# Mutating an antibody Fv against a putative 3-methyladenine DNA glycosylase

The target is a putative bacterial 3-methyladenine DNA glycosylase.

Target sequence: MAAIRRTDLARSASVVAPWLLNKLLVSTVDGRTVAGRIAEVEAYEQDDPASHTFGGRTARNEVMFGRAGHLYVYLSYGIHFCANVVTGPEGSGEAVLIRSVAIESGLDDAAARRGDRPRRELSNGPGKLCQAFGVGLPHDGADLLAGGPVRLLDDGVAPPPHPLVGPRIGISKGVDTPWRFRVPAEGPTT

Starting Fv, numbered sequentially along each chain: VH: EVQLVESGGGLVQPGGSLRLSCAASGFNFSDEAMHWVRQATGKGLEWVSGIDPEDDTYYPDSVKGRFTISRENAKNSLYLQMNSLRAGDTAVYYCARIYMYSRYEAFGFDVWGQGTTVTVSS VL: DIQMTQSPSTLSASVGDRVTITCRASQSVKDYLAWYQQKPGKAPKLLIYKDSTLFSGVPSRFSGSGSGTEFTLTISSLQPDDFATYYCKQDYDMPTFGQGTKVEIK

In silico complex, binder last:
């Protein structure tokens, strides 16, 4: 298993996003291990009107301006969390939203957290995957590369050479920017 | 002008089922996250379910596995299917809309219905 | 699961009094806190969100303060319309409410 370097993540969000496809997200929150492959992501950069950081630094978004490889977590719709991998150089408000993860281990624990939903519905949305992995606001600012309860790992499975690319979901500005990337349904790897 | 109206409350025996409805008007229902909040007589408020515009659903442990929230956007309607009812589920049930600056910054429940009463009694 | 504890449970006051209600969270909720007013037989009304921001149409005698684990709702000069039950609610995780504070006529 190769280590993900902070310099891999310190690139622009639009470059890092497709590179994160097929990387492993691993959680040990509450002593329960859940792991899976990142299957859908969205990029947000500071000069992008859809980004939380377009209007500058605030108390709620300051994690996005920190070191690459930290997790930025926010509450969406007042009911679920969205988890983002901070990217770009420190001081740049950029991140990649994780929208979907294909769980490979810890399915029983993920299902218990998700109220025993079918496997295909455990983690195929940003709020769903956060619930399945036990990720919430207490994990805002966590270093994904420092061996903590939420980690980003590379086991050698490459990003797809031709990801599905399209516009982002659930935004009202920058609606045409093609910064949503997905693993194709027929096969996530080579 | 923005309005939520609950219906479907009533008397039901323990172990029974009941389906609540909430009719919405005056706003674009399909874009909003919607919630159910209950209150036992003379008691405090308890959040019991939420649904986002992508139809993903969330529940506290007290009702998980027994209650199911759903929506029909074409009818501007929110539902709560309540199964395996217990005496502790006796309450007024409100539907509520969350006030949001954006999907990413919710502020609180700004619109509530009048409530519908569910009584679980043998 | 984040528990919200309000104090006092009941408070007697006269018109014109300054009223203070506190809400404590079992862990930090940052500024993810709202206050609601509820009168008997009615649905709650949103008063304050984001800790200290007044909701549209709420009189300026209401104010919120605090952060993290301790929050305060203040009514600077109690009016007859203010006799009600008040709830805090956190949205840092799945929503939970305080148990309520009833403000009664002395």
């Amino acid at each position: 298993m190769a280590a993900i370097r902070r310099t891999d993540l310190a690139r622009s969000a639009s470059v890092v996003a497709p590179w994160l496809l097929n990387k492993l997200l691993v959680s040990t929150v509450d002593g329960r291990t859940v792991a899976g492959r990142i299957a859908e992501v969205e990029a947000y950069e500071q000069d992008d009107p859809a980004s939380h950081t377009f209007g500058g630094r605030t108390a709620r978004n300051e994690v996005m301006f920190g070191r690459a490889g930290h997790l930025y977590v926010y509450l969406s719709y007042g009911i679920h969390f969205c988890a983002n991998v901070v990217t770009g150089p420190e001081g740049s408000g950029e991140a990649v939203l994780i929208r979907s993860v294909a769980i490979e281990s810890g399915l029983d624990d993920a299902a218990a957290r998700r109220g025993d939903r079918p496997r295909r519905e455990l983690s195929n949305g940003p709020g769903k995957l956060c619930q399945a992995f036990g990720v919430g606001l207490p994990h805002d600012g966590a270093d994904l590369l420092a061996g903590g309860p939420v980690r980003l790992l590379d086991d050698g499975v490459a990003p797809p050479p031709h990801p599905l690319v399209g516009p982002r979901i659930g935004i009202s500005k920058g609606v045409d920017t093609p910064w949503r990337f997905r693993v194709p349904a027929e096969g996530p790897t080579t | 002008e923005v309005q939520l109206v609950e219906s479907g409350g009533g008397l039901v025996q323990p172990g029974g089922s009941l389906r609540l409805s909430c009719a919405a008007s005056g706003f674009n229902f399909s874009d909003e996250a919607m919630h159910w909040v209950r209150q036992a007589t003379g008691k405090g408020l308890e959040w019991v379910s939420g649904i986002d515009p992508e139809d993903d659903t969330y529940y506290p442990d007290s009702v998980k596995g027994r209650f199911t929230i759903s929506r029909e956007n074409a009818k501007n309607s929110l539902y709560l299917q309540m199964n395996s009812l217990r005496a502790g589920d006796t309450a007024v049930y409100y539907c509520a809309r969350i006030y949001m600056y954006s999907r990413y910054e919710a502020f609180g429940f700004d619109v509530w219905g009048q409530g519908t009463t569910v009584t679980v009694s043998s | 699961d984040i528990q919200m504890t309000q104090s006092p449970s009941t408070l007697s006051a006269s018109v014109g009094d300054r009223v203070t209600i506190t809400c404590r969270a079992s862990q930090s909720v940052k500024d993810y806190l709202a206050w609601y007013q509820q009168k008997p037989g009615k649905a709650p009304k949103l008063l304050i969100y984001k800790d200290s921001t007044l909701f549209s149409g709420v009189p300026s005698r209401f104010s919120g303060s605090g952060s993290g684990t301790e929050f305060t709702l203040t009514i600077s000069s109690l009016q007859p319309d203010d006799f009600a039950t008040y709830y805090c609610k956190q949205d840092y995780d799945m929503p939970t409410f305080g148990q309520g504070t009833k403000v009664e006529i002395k």

All structures and binding outcomes here are in silico predictions, calculated from a model of the interface rather than measured.

## 1. VH Y104->P

In the starting design, our first reference, VH Y104 of CDR-H3 rests against target H52 and Y74. With proline there, the modelled interaction is essentially unchanged, so the reference stays. P104 contacts target Y74, S76 and Y77 and makes a backbone hydrogen bond with Y77, which may offset the loss of the aromatic ring.

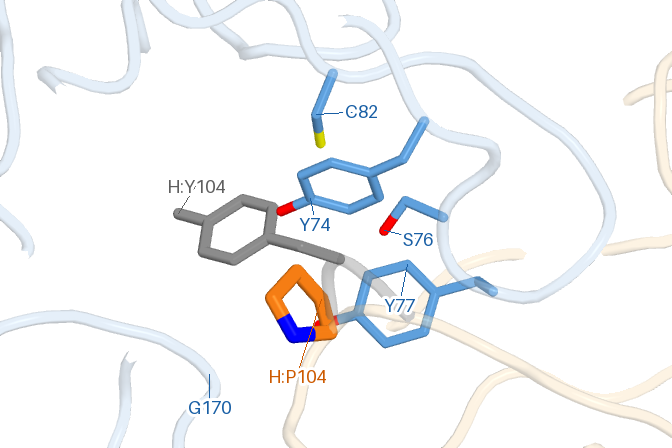
VH Y104->P near target Y74, S76 and Y77, with the old side chain gray, the new one orange and target residues blue. Throughout, dashed lines are the polar contacts of just the one model drawn; the description keeps to bonds found in a majority of the models.

## 2. VH I51->P / VL D91->R

VH I51 in CDR-H2 only grazes target I79, and VL D91 in CDR-L3 brushes target L75 and G78. The calculation strongly disfavors this pair, and it is dropped. No reliable binding pose emerges. Proline may distort the start of CDR-H2, or arginine may be too long for its space.

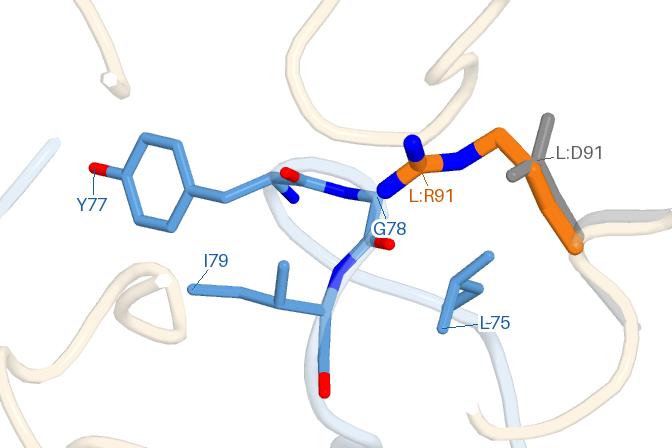
VL D91->R overlaid on the reference pose, near target L75, Y77, G78 and I79.

## 3. VH A33->R / VH R103->K

VH A33 in CDR-H1 lies against target Y77. VH R103 in CDR-H3 contacts target Y77 and G170, hydrogen-bonds through its backbone to S76 and Y77, and sits near the like charge of R99.

Together these mutations are expected to hurt badly, and neither is kept. The model cannot place the mutant with confidence. Crowding of target Y77 by the arginine at VH 33 is plausible, though the lysine may contribute.

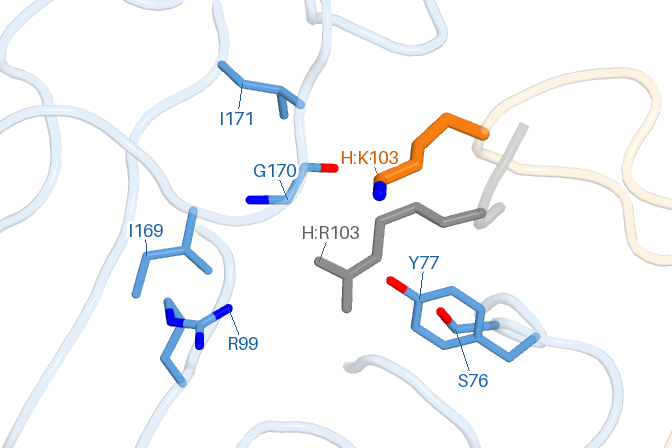
VH R103->K overlaid on the reference pose, near target S76, Y77, R99 and G170.

## 4. VH I51->M / VH D56->Y

Both positions belong to CDR-H2, where I51 skims target I79 and D56 lies against target K128. The modelled interaction gets weaker, so the reference stands. The pose is too uncertain to read contacts from, but losing an acid beside a lysine could cost electrostatic attraction.

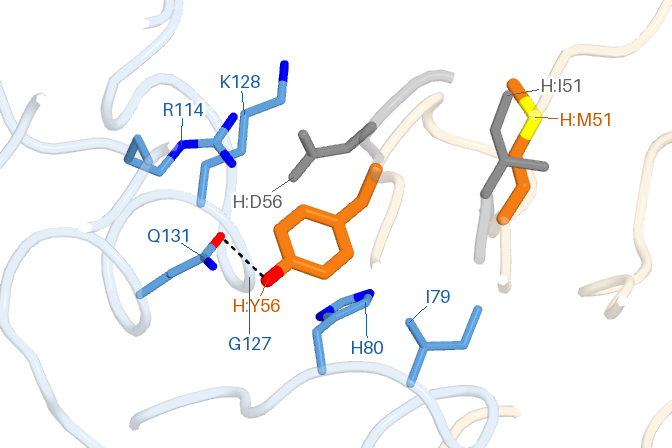
VH I51->M / VH D56->Y near target I79, H80 and K128.

## 5. VH Y58->F / VH F107->D

VH Y58 in CDR-H2 covers target I79, H80, G127 and Q131, while VH F107 in CDR-H3 has no persistent target contact. This mutant is favored by the calculation and becomes the reference.

F58 keeps the same neighbors without the hydroxyl, and D107 forms a salt bridge with target R60. The new charge pair is an appealing explanation, although neither mutation is tested alone.

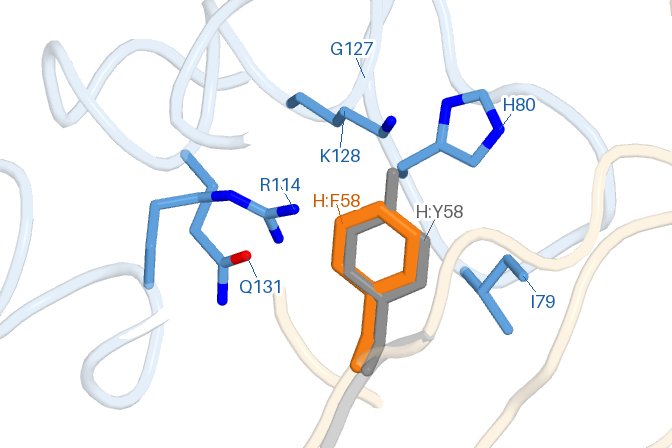
VH Y58->F near target I79, H80, G127 and Q131.

## 6. VH D52->F

VH D52 in CDR-H2 nestles against target Y77 and H80 and hydrogen-bonds to the histidine. Phenylalanine is expected to hurt severely and is discarded. The Fv no longer finds a convincing pose, probably because the ring cannot make that hydrogen bond and needs much more room.

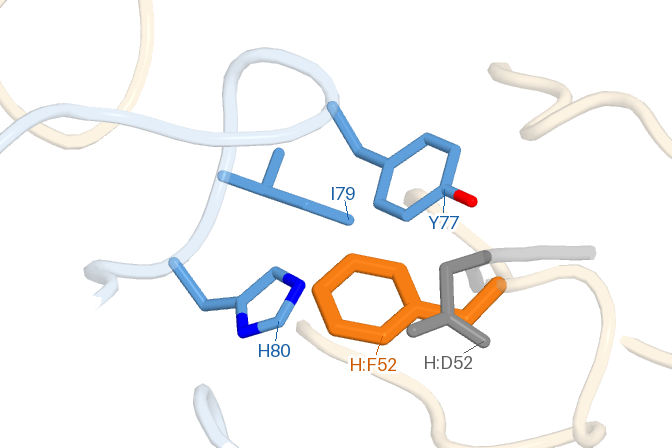
VH D52->F near target Y77, I79 and H80.

## 7. VH F58->L

VH F58 spans target I79, H80, G127 and Q131. The calculation shows no real preference between it and leucine, so phenylalanine stays.

L58 retains only target I79, and the pose shifts. VL D93 meets target L137, while VH K64 leaves target R113 and G115 and VH I98 leaves target G78. The contacts do not explain why these losses cost so little.

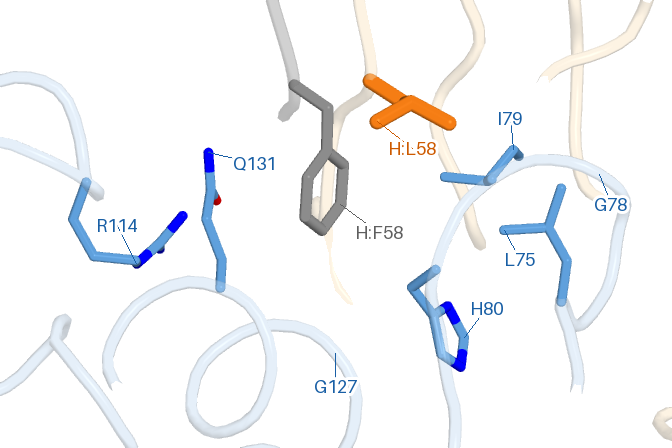
VH F58->L near target I79, H80, G127 and Q131.

## 8. VH D52->N / VH T57->A

In CDR-H2, D52 touches target Y77 and hydrogen-bonds to H80, and T57 hydrogen-bonds to target R117. The modelled interaction gets stronger, and both mutations enter the reference.

N52 preserves the aspartate's contacts, hydrogen bond included. A57 gives up target R117 and just reaches R114. A neutral amide may be cheaper to bury than a carboxylate, but the contacts show no obvious gain and either mutation could be responsible.

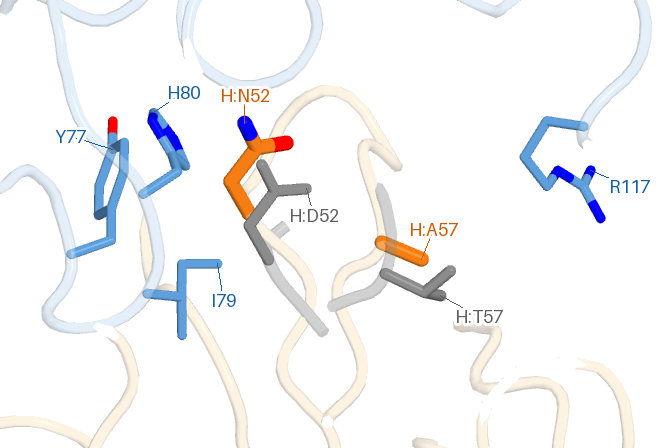
VH D52->N / VH T57->A near target Y77, H80 and R117.

## 9. VH E54->T / VH I98->V

VH E54 in CDR-H2 forms a salt bridge with target R99 and touches I169. VH I98 in CDR-H3 lies against target Y77 and G78. The calculation disfavors the pair, leaving the reference as it is.

T54 loses the salt bridge and hardly reaches target I169, while V98 keeps target Y77 but loses G78. The missing charge pair is a likely cost, though the two effects cannot be separated.

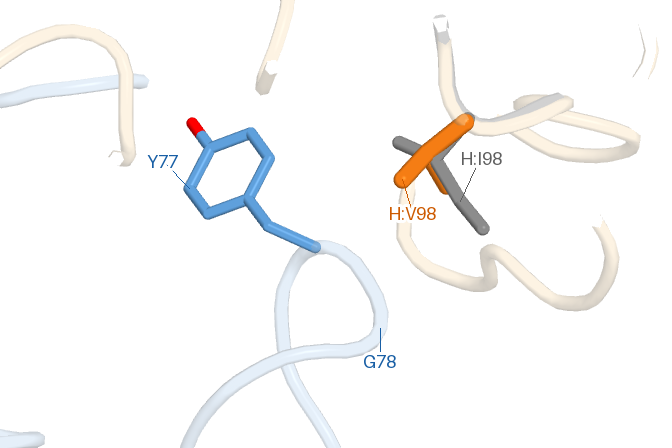
VH I98->V near target Y77 and G78.

## 10. VH G50->L / VH R103->A

VH G50 in CDR-H2 makes only glancing contact with target I79. In the current reference, VH R103 hydrogen-bonds to the backbone of target G170 and leans on I171.

A much weaker modelled interaction rules this mutant out. It has no dependable pose. Leucine may not fit where glycine sat, and alanine lacks the arginine's reach, so either could matter.

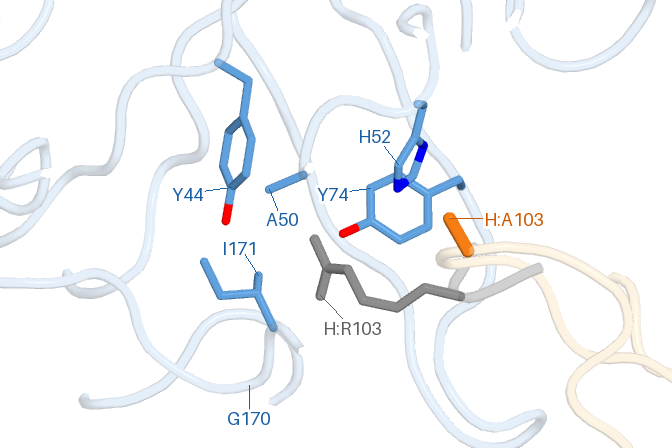
VH R103->A overlaid on the reference pose, near target G170 and I171.

## 11. VH Y104->S

VH Y104 still sits against target H52 and Y74. Serine is expected to make little difference and is not adopted. It touches the same residues, and neighboring VH R103 picks up target Y44. Together with the proline mutant, this suggests that the tyrosine ring is dispensable.

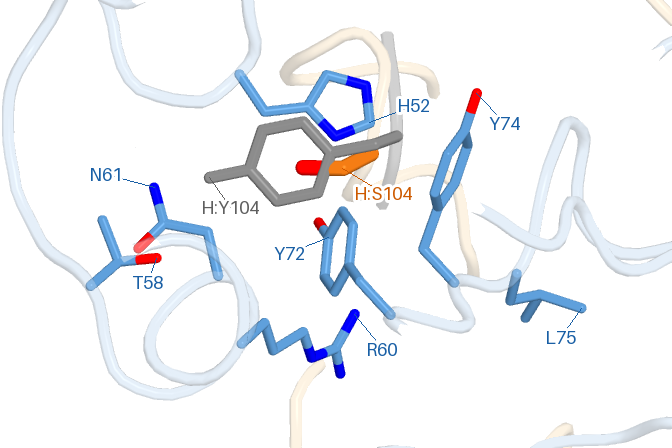
VH Y104->S near target H52 and Y74.

## 12. VH G50->D

VH G50, which lightly touches target I79, now changes alone. Aspartate is heavily disfavored by the calculation, so glycine remains. No trustworthy pose is found, which shows that a change here is enough to upset the model. There may be little room for a side chain, particularly a charged one beside a hydrophobic isoleucine.

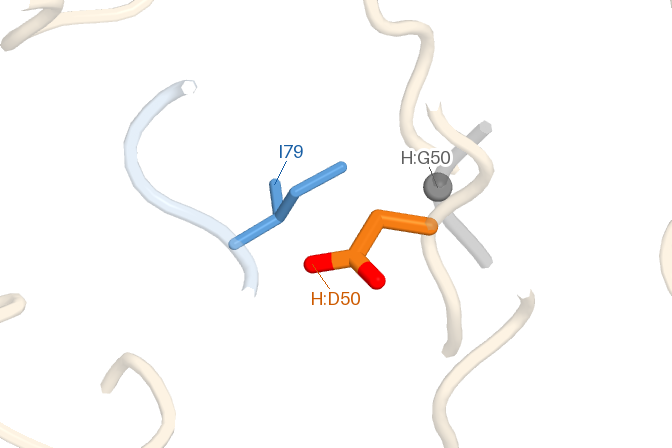
VH G50->D near target I79.

## 13. VL K30->R

VL K30 in CDR-L1 forms a salt bridge with target D140 in the starting design, but scarcely reaches it in the current reference. Arginine is expected to help, and this mutant takes over as the reference. R30 restores the salt bridge, probably because its longer side chain and broad guanidinium group meet the carboxylate more easily.

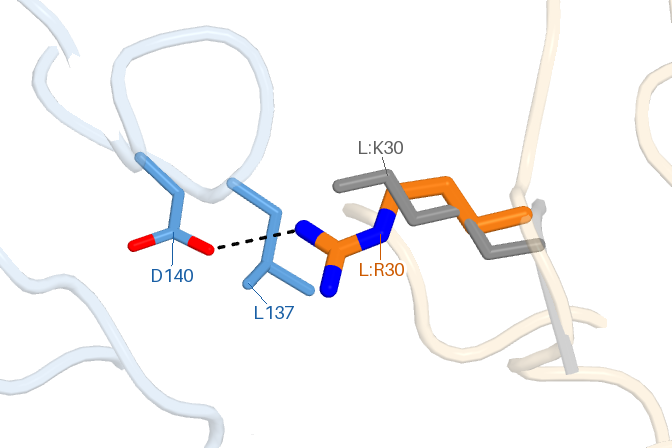
VL K30->R near target L137 and D140.

## 14. VH G50->E / VH Y101->S

VH G50 sits at the edge of target I79, and VH Y101 in CDR-H3 has no lasting contact with the target. The modelled interaction gets far weaker, and the mutant is set aside. Its pose is unresolved. The serine's effect is unknown, but all three replacements of G50 point toward a shortage of space.

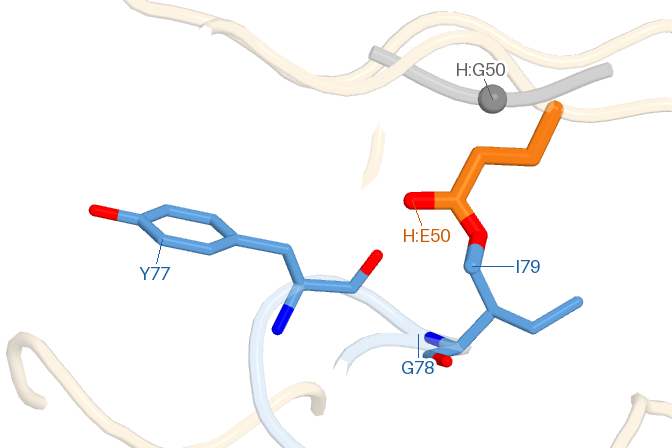
VH G50->E near target Y77, G78 and I79.

## 15. VH I98->S / VL D91->Q

VH I98 rests on target Y77 and G78, and VL D91 now rests on target L75. The calculation favors this combination, making it the new reference.

S98 hydrogen-bonds to the backbone of target Y77. Q91 keeps target L75 and hydrogen-bonds to the backbone of G78. Elsewhere, VH A33 gains target I79, VH N52 packs against target H80, and VH Y101 hydrogen-bonds to target R60. In exchange, VH H35 loses its hydrogen bond to the target Y77 backbone, VH W47 leaves target I79, and VH F58 leaves target K128.

Neutral polar side chains appear to suit this loop's backbone, though the credit belongs to the pair.

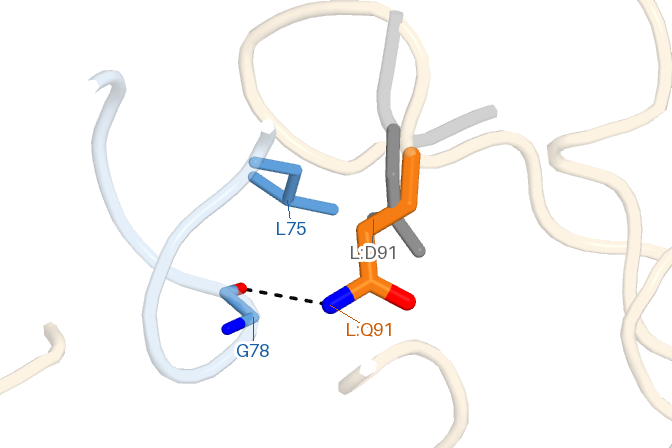
VL D91->Q near target L75 and G78.

## 16. VH A33->V

VH A33 now touches both target Y77 and I79. Valine is expected to hurt considerably, so alanine is retained.

V33 contacts the same residues, but the surroundings rearrange. VH S98 loses its hydrogen bond to target Y77, VH H35 leaves target I79, and VH F58 leaves target Q131. New hydrogen bonds from VH Y104 to the target Y77 and G170 backbones, and a VL Q91 contact with target G78, apparently do not compensate. As with arginine earlier, extra bulk probably disturbs a close fit.

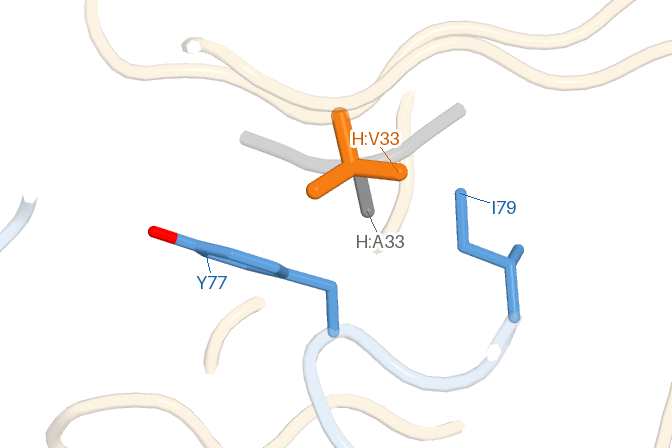
VH A33->V near target Y77 and I79.

## The resulting design

The best design is mutant 15, which carries VH D52->N / T57->A / Y58->F / I98->S / F107->D and VL K30->R / D91->Q. Its modelled interaction is far stronger than that of the starting Fv, and its interface is predicted with confidence.

Final Fv: VH: EVQLVESGGGLVQPGGSLRLSCAASGFNFSDEAMHWVRQATGKGLEWVSGINPEDDAFYPDSVKGRFTISRENAKNSLYLQMNSLRAGDTAVYYCARSYMYSRYEADGFDVWGQGTTVTVSS VL: DIQMTQSPSTLSASVGDRVTITCRASQSVRDYLAWYQQKPGKAPKLLIYKDSTLFSGVPSRFSGSGSGTEFTLTISSLQPDDFATYYCKQQYDMPTFGQGTKVEIK

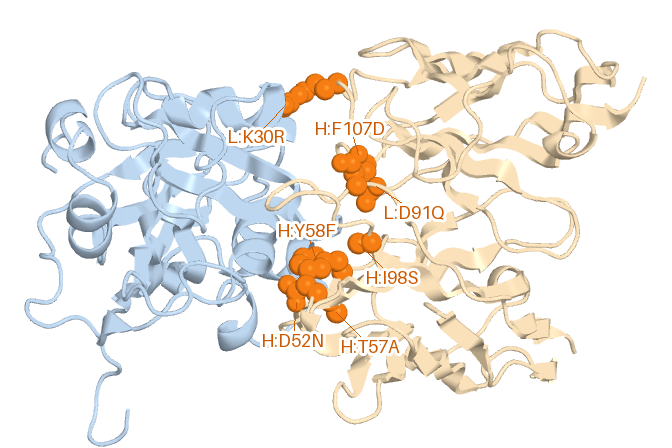
The whole final complex, with the target pale blue, the Fv pale orange and side chains that differ from the start as orange spheres.

## What this target wants

The predictions favor a close fit around target Y77, G78, I79 and H80. That means alanine at VH 33, glycine at VH 50 and a compact hydrogen-bonding residue such as asparagine at VH 52. Serine at VH 98 and glutamine at VL 91, favored as a pair, bond to the target backbone. VH F58 covers target I79 and H80, and VL Y32 and Y92 share the hydrophobic patch formed by target L75, L137 and P138.

Around this core, the favored designs match charges. VH E105, VH D107 and VL D31 pair with target R60, VH E54 with target R99, VH D56 with target K128, and VL R30 with target D140. Only the VL R30 substitution is tested alone.

VH 104 tolerates proline or serine, and VH 58 tolerates leucine, without a predicted gain. The calculations argue most clearly against added bulk at VH 33 or 50 and phenylalanine at VH 52. Replacing VH I51, E54, D56 or R103 also calls for caution, although each is disfavored only alongside another mutation.